# Varying a nanobody against a Planctomycetota flagellar protein

The surface covered by the binder was a patch of β-strands and adjoining loops, with a mix of charged and nonpolar side chains. It belongs to a flagellar protein from Planctomycetota, whose sequence here may represent a single domain.

Target sequence: MIKLTRLGGEPFVLNAELIRYVEANPDTFITLTNGDRIVVQEKTDVVVDRVIEYHQRKNLLPPGFARPDTGEK

Starting nanobody (VHH), 122 residues: QVQLQESGGGLVQAGGSLRLSCAVSGSSIIDIYTGWYRQAPGKQREFVASIDRRGKLQYRDSVKGRFTISRDNAKNTVYLQMNSLKPEDTAVYYCNAVERSRDSPYNDYRYWGQGTQVTVSS

This is the structural model for those sequences.
């Protein structure tokens, strides 16, 4: 999940894996895999960076674990 | 469908004032995002000011303190009062509305007015 802000200023959380593509005109449009389009305040570079960060975190232990996978969860 | 009717553009001397109007039909302005954008020759269209569905105002930093967005709910009209105008404010100004699709709650539709020219002479 990534945190974003609708064009009107409302914060929301989006499943990053539903993003088909992101474009600017001039606001940032996010096209979802089902064809829906959401307009957000964040610039395209910011959206891309948050998606990268999501994937990096997805490959780590979920929040709340005391230690990494070396024998304790 | 939302329709937008703009008026109030023109030629003005630096330091002068203009008031732009955007009459909205097809939806109530209290239920949608409305805003003003502008596009100068050879540049991309940029955000100027907006009112969200709850009446919260936002401004581009370069116009803060000089421009005021407002609305008249009874007339379903959005205004942009532009004071202390500078030559760099010269652009076509567009009224914009964004509403959620009736057919899909996760889809946004964006509507533009025709644009009104604002020219600020030095």

Every structure and outcome below reflects how a predictive model saw the interface, and none was measured at the bench. Each step altered the best design so far, called the parent, and was compared with it. Residues are numbered sequentially along each chain, not by an antibody scheme.

## Step 1: D52N and R100G

These substitutions removed a negative charge from the binder's CDR2 and a positive one from CDR3. The starting design had no reliable placement on the target, so neither old residue had known partners. The pair was predicted to be damaging. The variant's placement was also uncertain, leaving no contacts to explain the result.

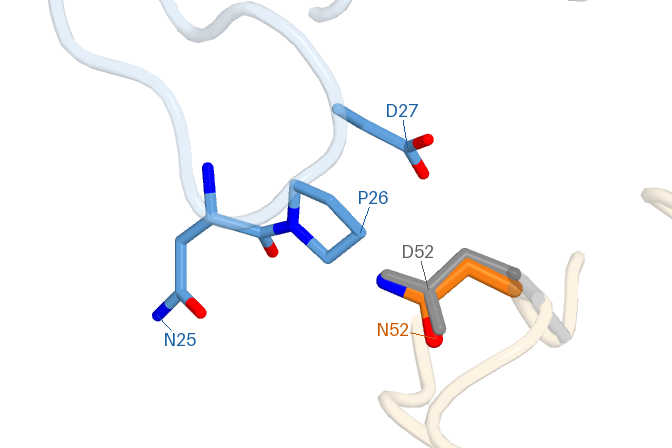
D52N near target Asn25, Pro26 and Asp27, with the old side chain in gray, the new one in orange and target residues in blue. These views use one predicted model apiece and draw its polar contacts as dashes; only those that persist from model to model count as bonds in the text.

## Step 2: N107I and D108I

Two polar CDR3 residues, with no established contacts, became isoleucines. The change was predicted to be damaging. The more hydrophobic loop found no dependable position, and the starting design stayed as parent.

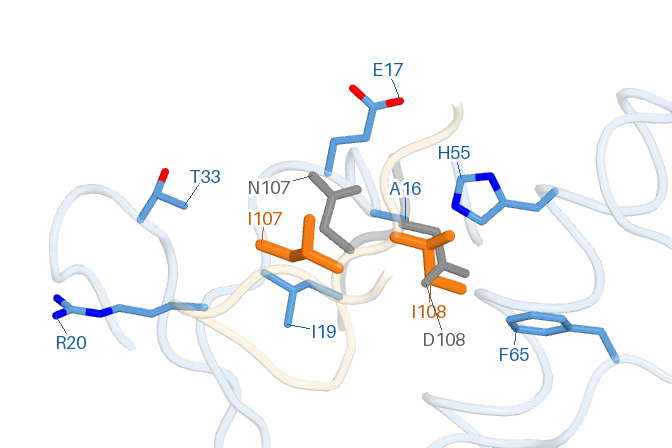
N107I and D108I, with target residues including Glu17, Ile19, Arg20 and His55.

## Step 3: Y33N and R53W

The binder's Tyr33 in CDR1 became a small amide, and Arg53 in CDR2 a bulky aromatic. Neither had an assignable partner. Together they were predicted to be damaging, and the still unresolved interface offered no reason.

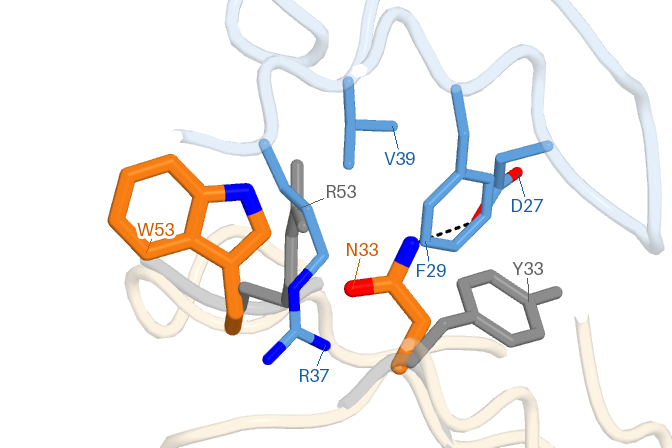
Y33N and R53W, with target Asp27, Phe29, Arg37 and Val39.

## Step 4: D108T

Threonine replaced the binder's Asp108, whose contacts were still unknown. This single substitution was predicted to be damaging. No trustworthy complex emerged, but the result suggested that a neutral polar group could not stand in for the carboxylate.

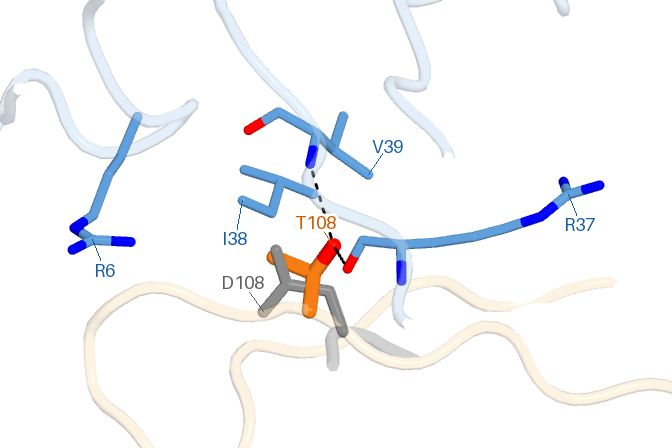
D108T beside target Arg6, Arg37, Ile38 and Val39.

## Step 5: R53S and R110Q

Two binder arginines without defined partners, in CDR2 and CDR3, became neutral and polar. Losing both was predicted to be damaging. The binding mode remained unclear, so the cost could not be traced to either.

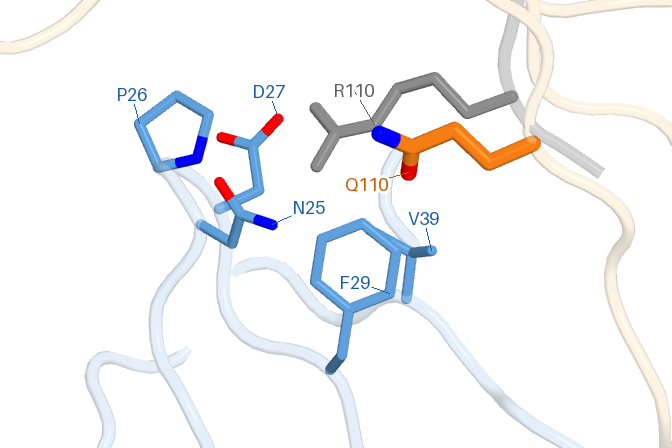
R110Q near target Asn25, Pro26, Asp27 and Phe29.

## Step 6: Q58D

The binder's Gln58 in CDR2, likewise without known contacts, became aspartate. The substitution was predicted to be advantageous, and the variant became the parent. The nanobody now had a defined position, with CDR3 along the target strand bearing Arg37 and Val39. Asp58 itself made no consistent contact with the target, so its effect was presumably indirect.

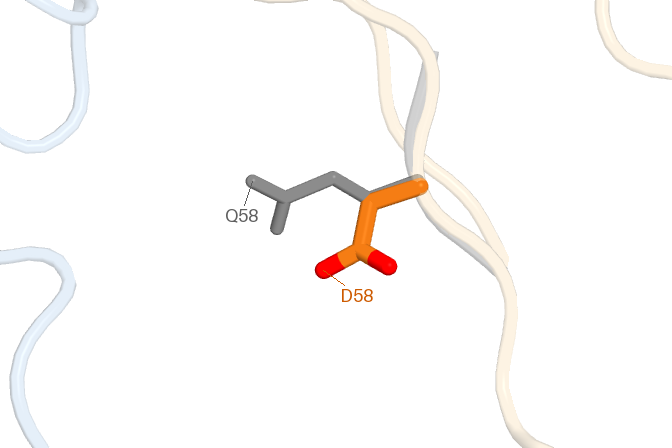
Q58D, with no target residue close enough to be drawn.

## Step 7: Y106P and D108V

Both substitutions fell in CDR3. The binder's Tyr106 had rested against target Leu32 and Ile38. Its Asp108 had formed a salt bridge with target Arg6, paired backbone to backbone with Arg37, and both touched Val39 and hydrogen-bonded to its backbone.

The pair was predicted to be severely damaging, and the defined binding mode vanished. Valine cannot form the salt bridge, and proline removes the aromatic ring while constraining the backbone, so either could have contributed.

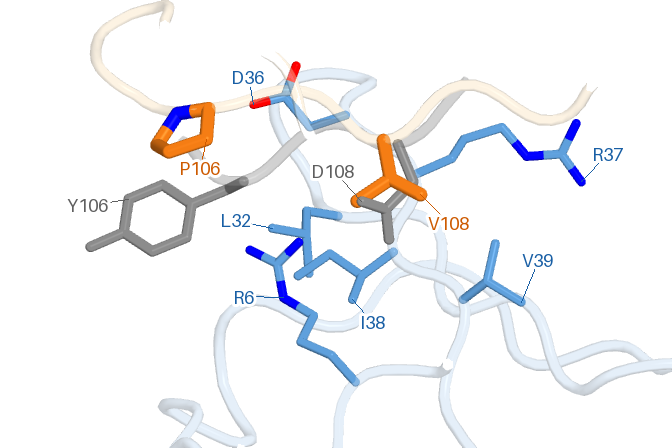
Y106P and D108V, with target Arg6, Leu32, Arg37, Ile38 and Val39.

## Step 8: Y106F and N107T

The binder's Tyr106, lying on target Leu32 and Ile38, lost its hydroxyl. Threonine replaced the neighboring Asn107, which had touched target Asp36 and hydrogen-bonded to the Arg37 backbone.

This combination was predicted to be tolerated, with no clear gain, so the parent was retained. Phe106 kept the contact with target Ile38, and Thr107 hydrogen-bonded to Asp36. An aromatic ring beside a polar residue apparently sufficed.

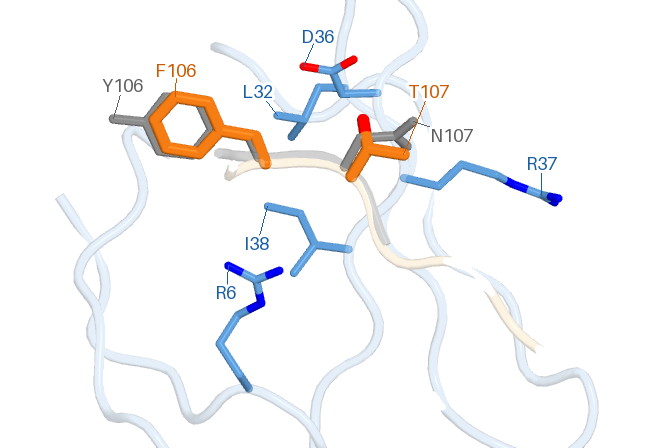
Y106F and N107T among target Arg6, Leu32, Asp36, Arg37 and Ile38.

## Step 9: D108M

Methionine replaced the binder's Asp108, the link to target Arg6, Arg37 and Val39. Alone, this was predicted to be highly damaging, and the nanobody could no longer be placed reliably. Methionine has the same backbone groups, so the likely cause lay in the side chain: a short carboxylate can pair with target Arg6, whereas a longer, nonpolar chain cannot.

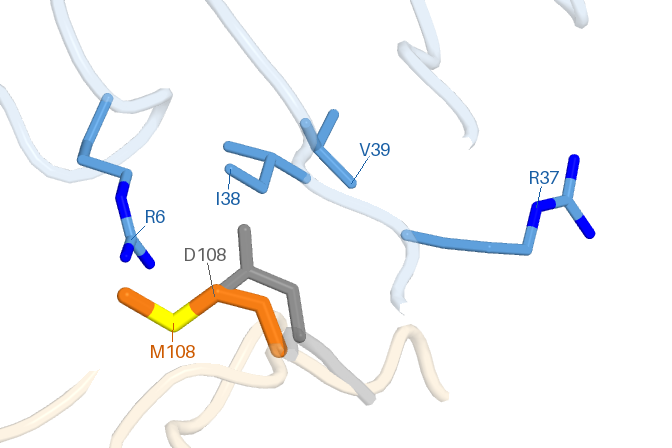
D108M, with target Arg6, Arg37, Ile38 and Val39.

## Step 10: K56E and R110M

The binder's Lys56 in CDR2 had only grazed target Gln41. Its Arg110 had formed a salt bridge with target Asp27, hydrogen-bonded to the Asn25 backbone and leaned on Phe29.

These substitutions were predicted to be damaging, and the interface became uncertain. Methionine could not reproduce the polar bonds of Arg110, a plausible cost, although the charge reversal at position 56 may also have mattered.

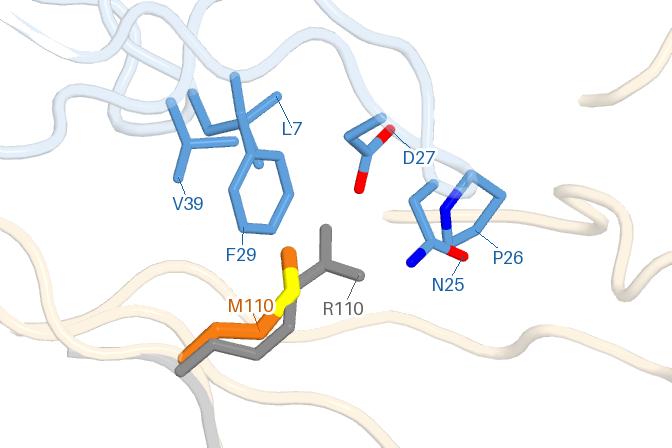
R110M near target Asn25, Pro26, Asp27 and Phe29.

## Step 11: R54G and R100E

The binder's Arg54 in CDR2 had touched target Gly9 and hydrogen-bonded to its backbone. Its Arg100 had lain against target Arg6, despite their like charges.

The exchange was predicted to be damaging, and left no credible binding mode. Glutamate might seem a better partner for target Arg6, but target Glu10 was nearby and could have repelled it. Glycine also gave up the side chain that had reached target Gly9.

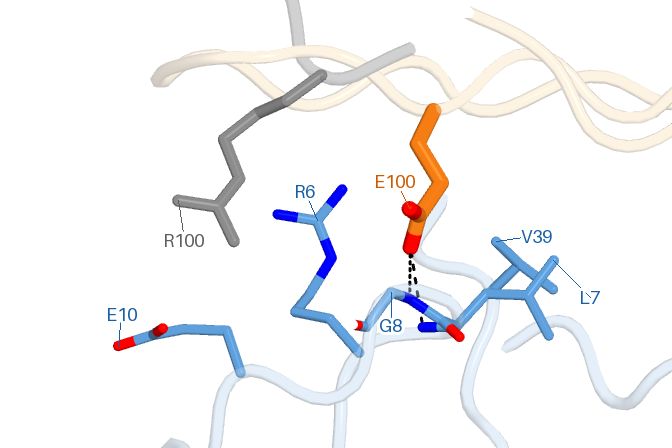
R100E, with target Arg6, Leu7, Gly8 and Glu10.

## Step 12: P105Q and D108Y

The binder's Pro105 in CDR3 had hydrogen-bonded through its backbone to target Arg6, which Asp108 also engaged alongside Arg37 and Val39. Replacing both was predicted to be strongly damaging. With no dependable complex to inspect, the missing carboxylate was the likeliest cause, given step 9, though removing proline may also have loosened the loop.

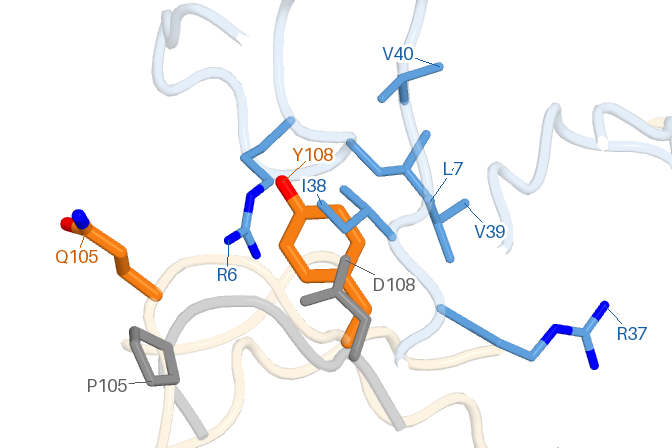
P105Q and D108Y, with target Arg6, Leu7, Arg37, Ile38 and Val39.

## Step 13: Y106W and N107H

Tryptophan replaced the binder's Tyr106, which had contacted target Leu32 and Ile38. Histidine replaced Asn107, the partner of target Asp36 and the Arg37 backbone.

The pair was predicted to be advantageous and was carried forward. Trp106 reached target Arg6, Phe12 and Ile38, while His107 kept both earlier interactions and also lay against Arg37. The larger rings probably covered more surface, outweighing a lost contact between binder Arg53 and target Glu10, though their separate shares were unknown.

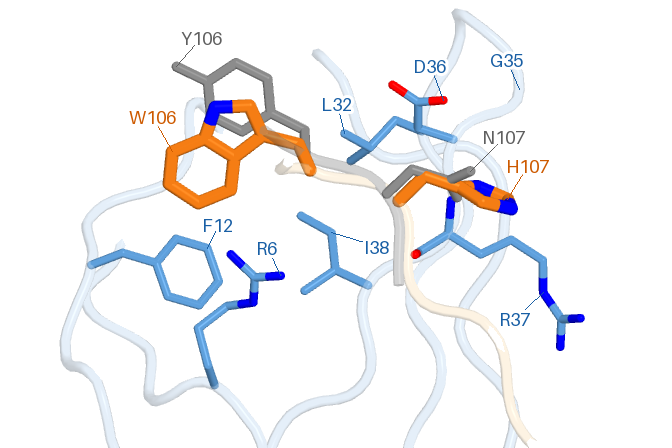
Y106W and N107H among target Arg6, Phe12, Asp36, Arg37 and Ile38.

## Step 14: Y33R and R110Y

The binder's Tyr33, which had touched target Leu7, became arginine. Its Arg110, salt-bridged to target Asp27 and in contact with Asn25 and Phe29, became tyrosine.

Together these were predicted to be advantageous, giving a new parent. Arg33 touched target Leu7 and Gly8. Tyr110 hydrogen-bonded to target Asp27 and settled against it, Pro26, Phe29 and Val39. Unlike the glutamine and methionine tried earlier, tyrosine offered both a broad ring and a polar tip, which may suit this mixed patch.

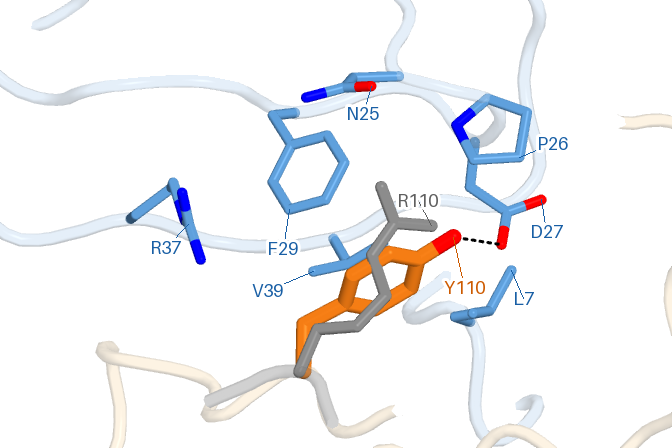
R110Y beside target Pro26, Asp27, Phe29 and Val39.

## Step 15: R54K and D108T

Lysine replaced the binder's Arg54, which had bonded to the target's Gly9 backbone. Threonine replaced Asp108, still tied to target Arg6, Arg37 and Val39.

The prediction was for a heavily damaging effect, with loss of the defined interface. Steps 4 and 9 pointed to the missing aspartate, so little could be learned about the conservative lysine substitution.

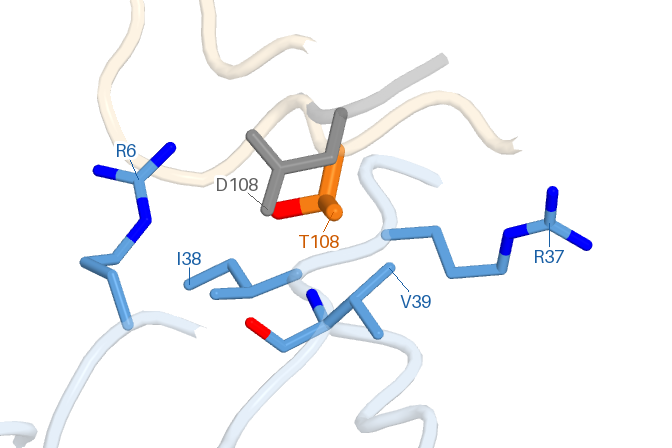
D108T, with target Arg6, Arg37, Ile38 and Val39.

## Step 16: R33Y and D52N

The binder's Arg33, in contact with target Leu7 and Gly8, reverted to tyrosine. Its Asp52, which had touched target Gly8, became asparagine.

This pair was predicted to be advantageous and was adopted. Tyr33 covered the same target residues, and Asn52 added a hydrogen bond to the Gly8 backbone, plausibly because an amide can donate one where a carboxylate cannot. Contacts from binder Val98 to target Leu7 and from His107 to Arg37 were lost, though the latter's hydrogen bond remained. D52N had fared differently in step 1, with another accompanying substitution and another parent.

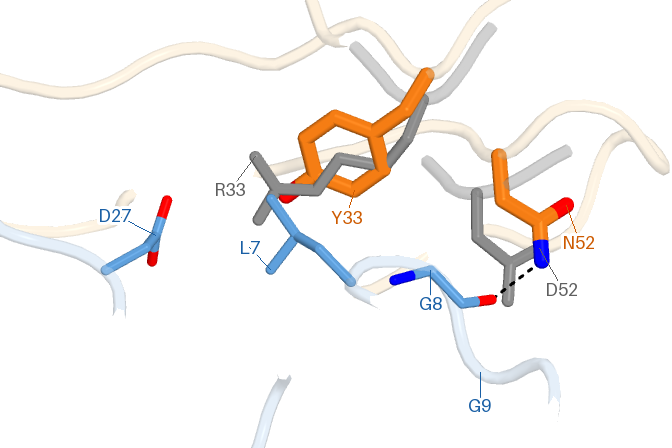
R33Y and D52N, with target Leu7, Gly8, Gly9 and Asp27.

## Step 17: R100D and P105H

Aspartate replaced the binder's Arg100, which lay against target Arg6 and now formed a salt bridge with Glu10. Histidine replaced Pro105, whose backbone bonded to target Arg6.

The variant was rejected, as the pair was predicted to be severely damaging. No reliable interface remained. Placing an acid near target Glu10 and freeing the CDR3 backbone were both plausible causes.

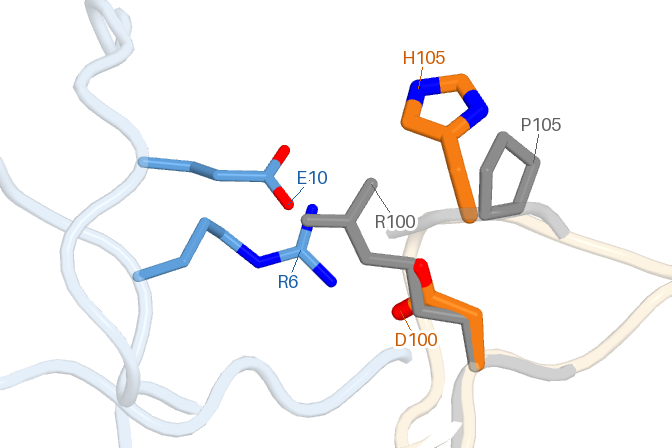
R100D and P105H, with target Arg6 and Glu10.

## The final design and what the target favors

The best design came from step 16. It carried D52N, Q58D, Y106W, N107H and R110Y, had a confidently modelled interface, and was predicted to be far better than the start.

Final sequence: QVQLQESGGGLVQAGGSLRLSCAVSGSSIIDIYTGWYRQAPGKQREFVASINRRGKLDYRDSVKGRFTISRDNAKNTVYLQMNSLKPEDTAVYYCNAVERSRDSPWHDYYYWGQGTQVTVSS

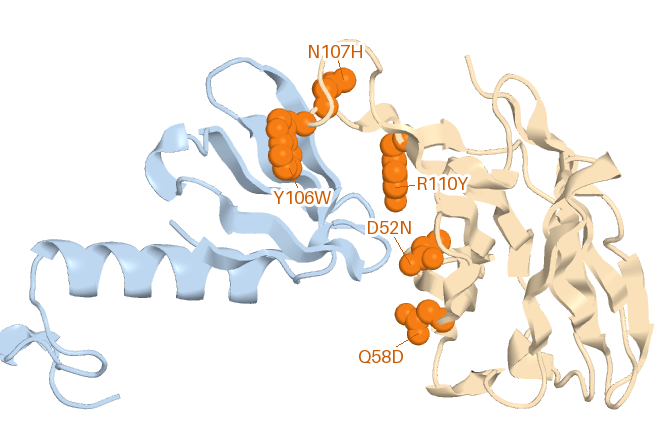
The final complex, with the target in pale blue, the binder in pale orange and side chains that differ from the start as orange spheres.

The predictions favored a CDR3 laid along the target's Asp36 to Val39 strand, anchored by an aspartate at binder position 108 that paired with target Arg6. On either side, they favored a large aromatic at 106 over target Phe12 and Ile38, and tyrosine at 110 against Pro26, Asp27, Phe29 and Val39. Position 107 accepted polar residues, with histidine in the best combination.

Around this core, binder Tyr33 and Asn52 met the target's Leu7 and Gly8 loop, while Arg53 and Arg100 formed salt bridges with target Glu10. The binder's framework residues Tyr37 and Trp112 covered target Pro26. Binder Asp58 was worth keeping, although no contact explained its benefit.

Above all, the predictions argued against replacing the binder's Asp108, since every variant lacking it fared worse. Acids at position 100 and replacements for Pro105 or Arg54 also looked unfavorable, but these were tested only alongside other substitutions.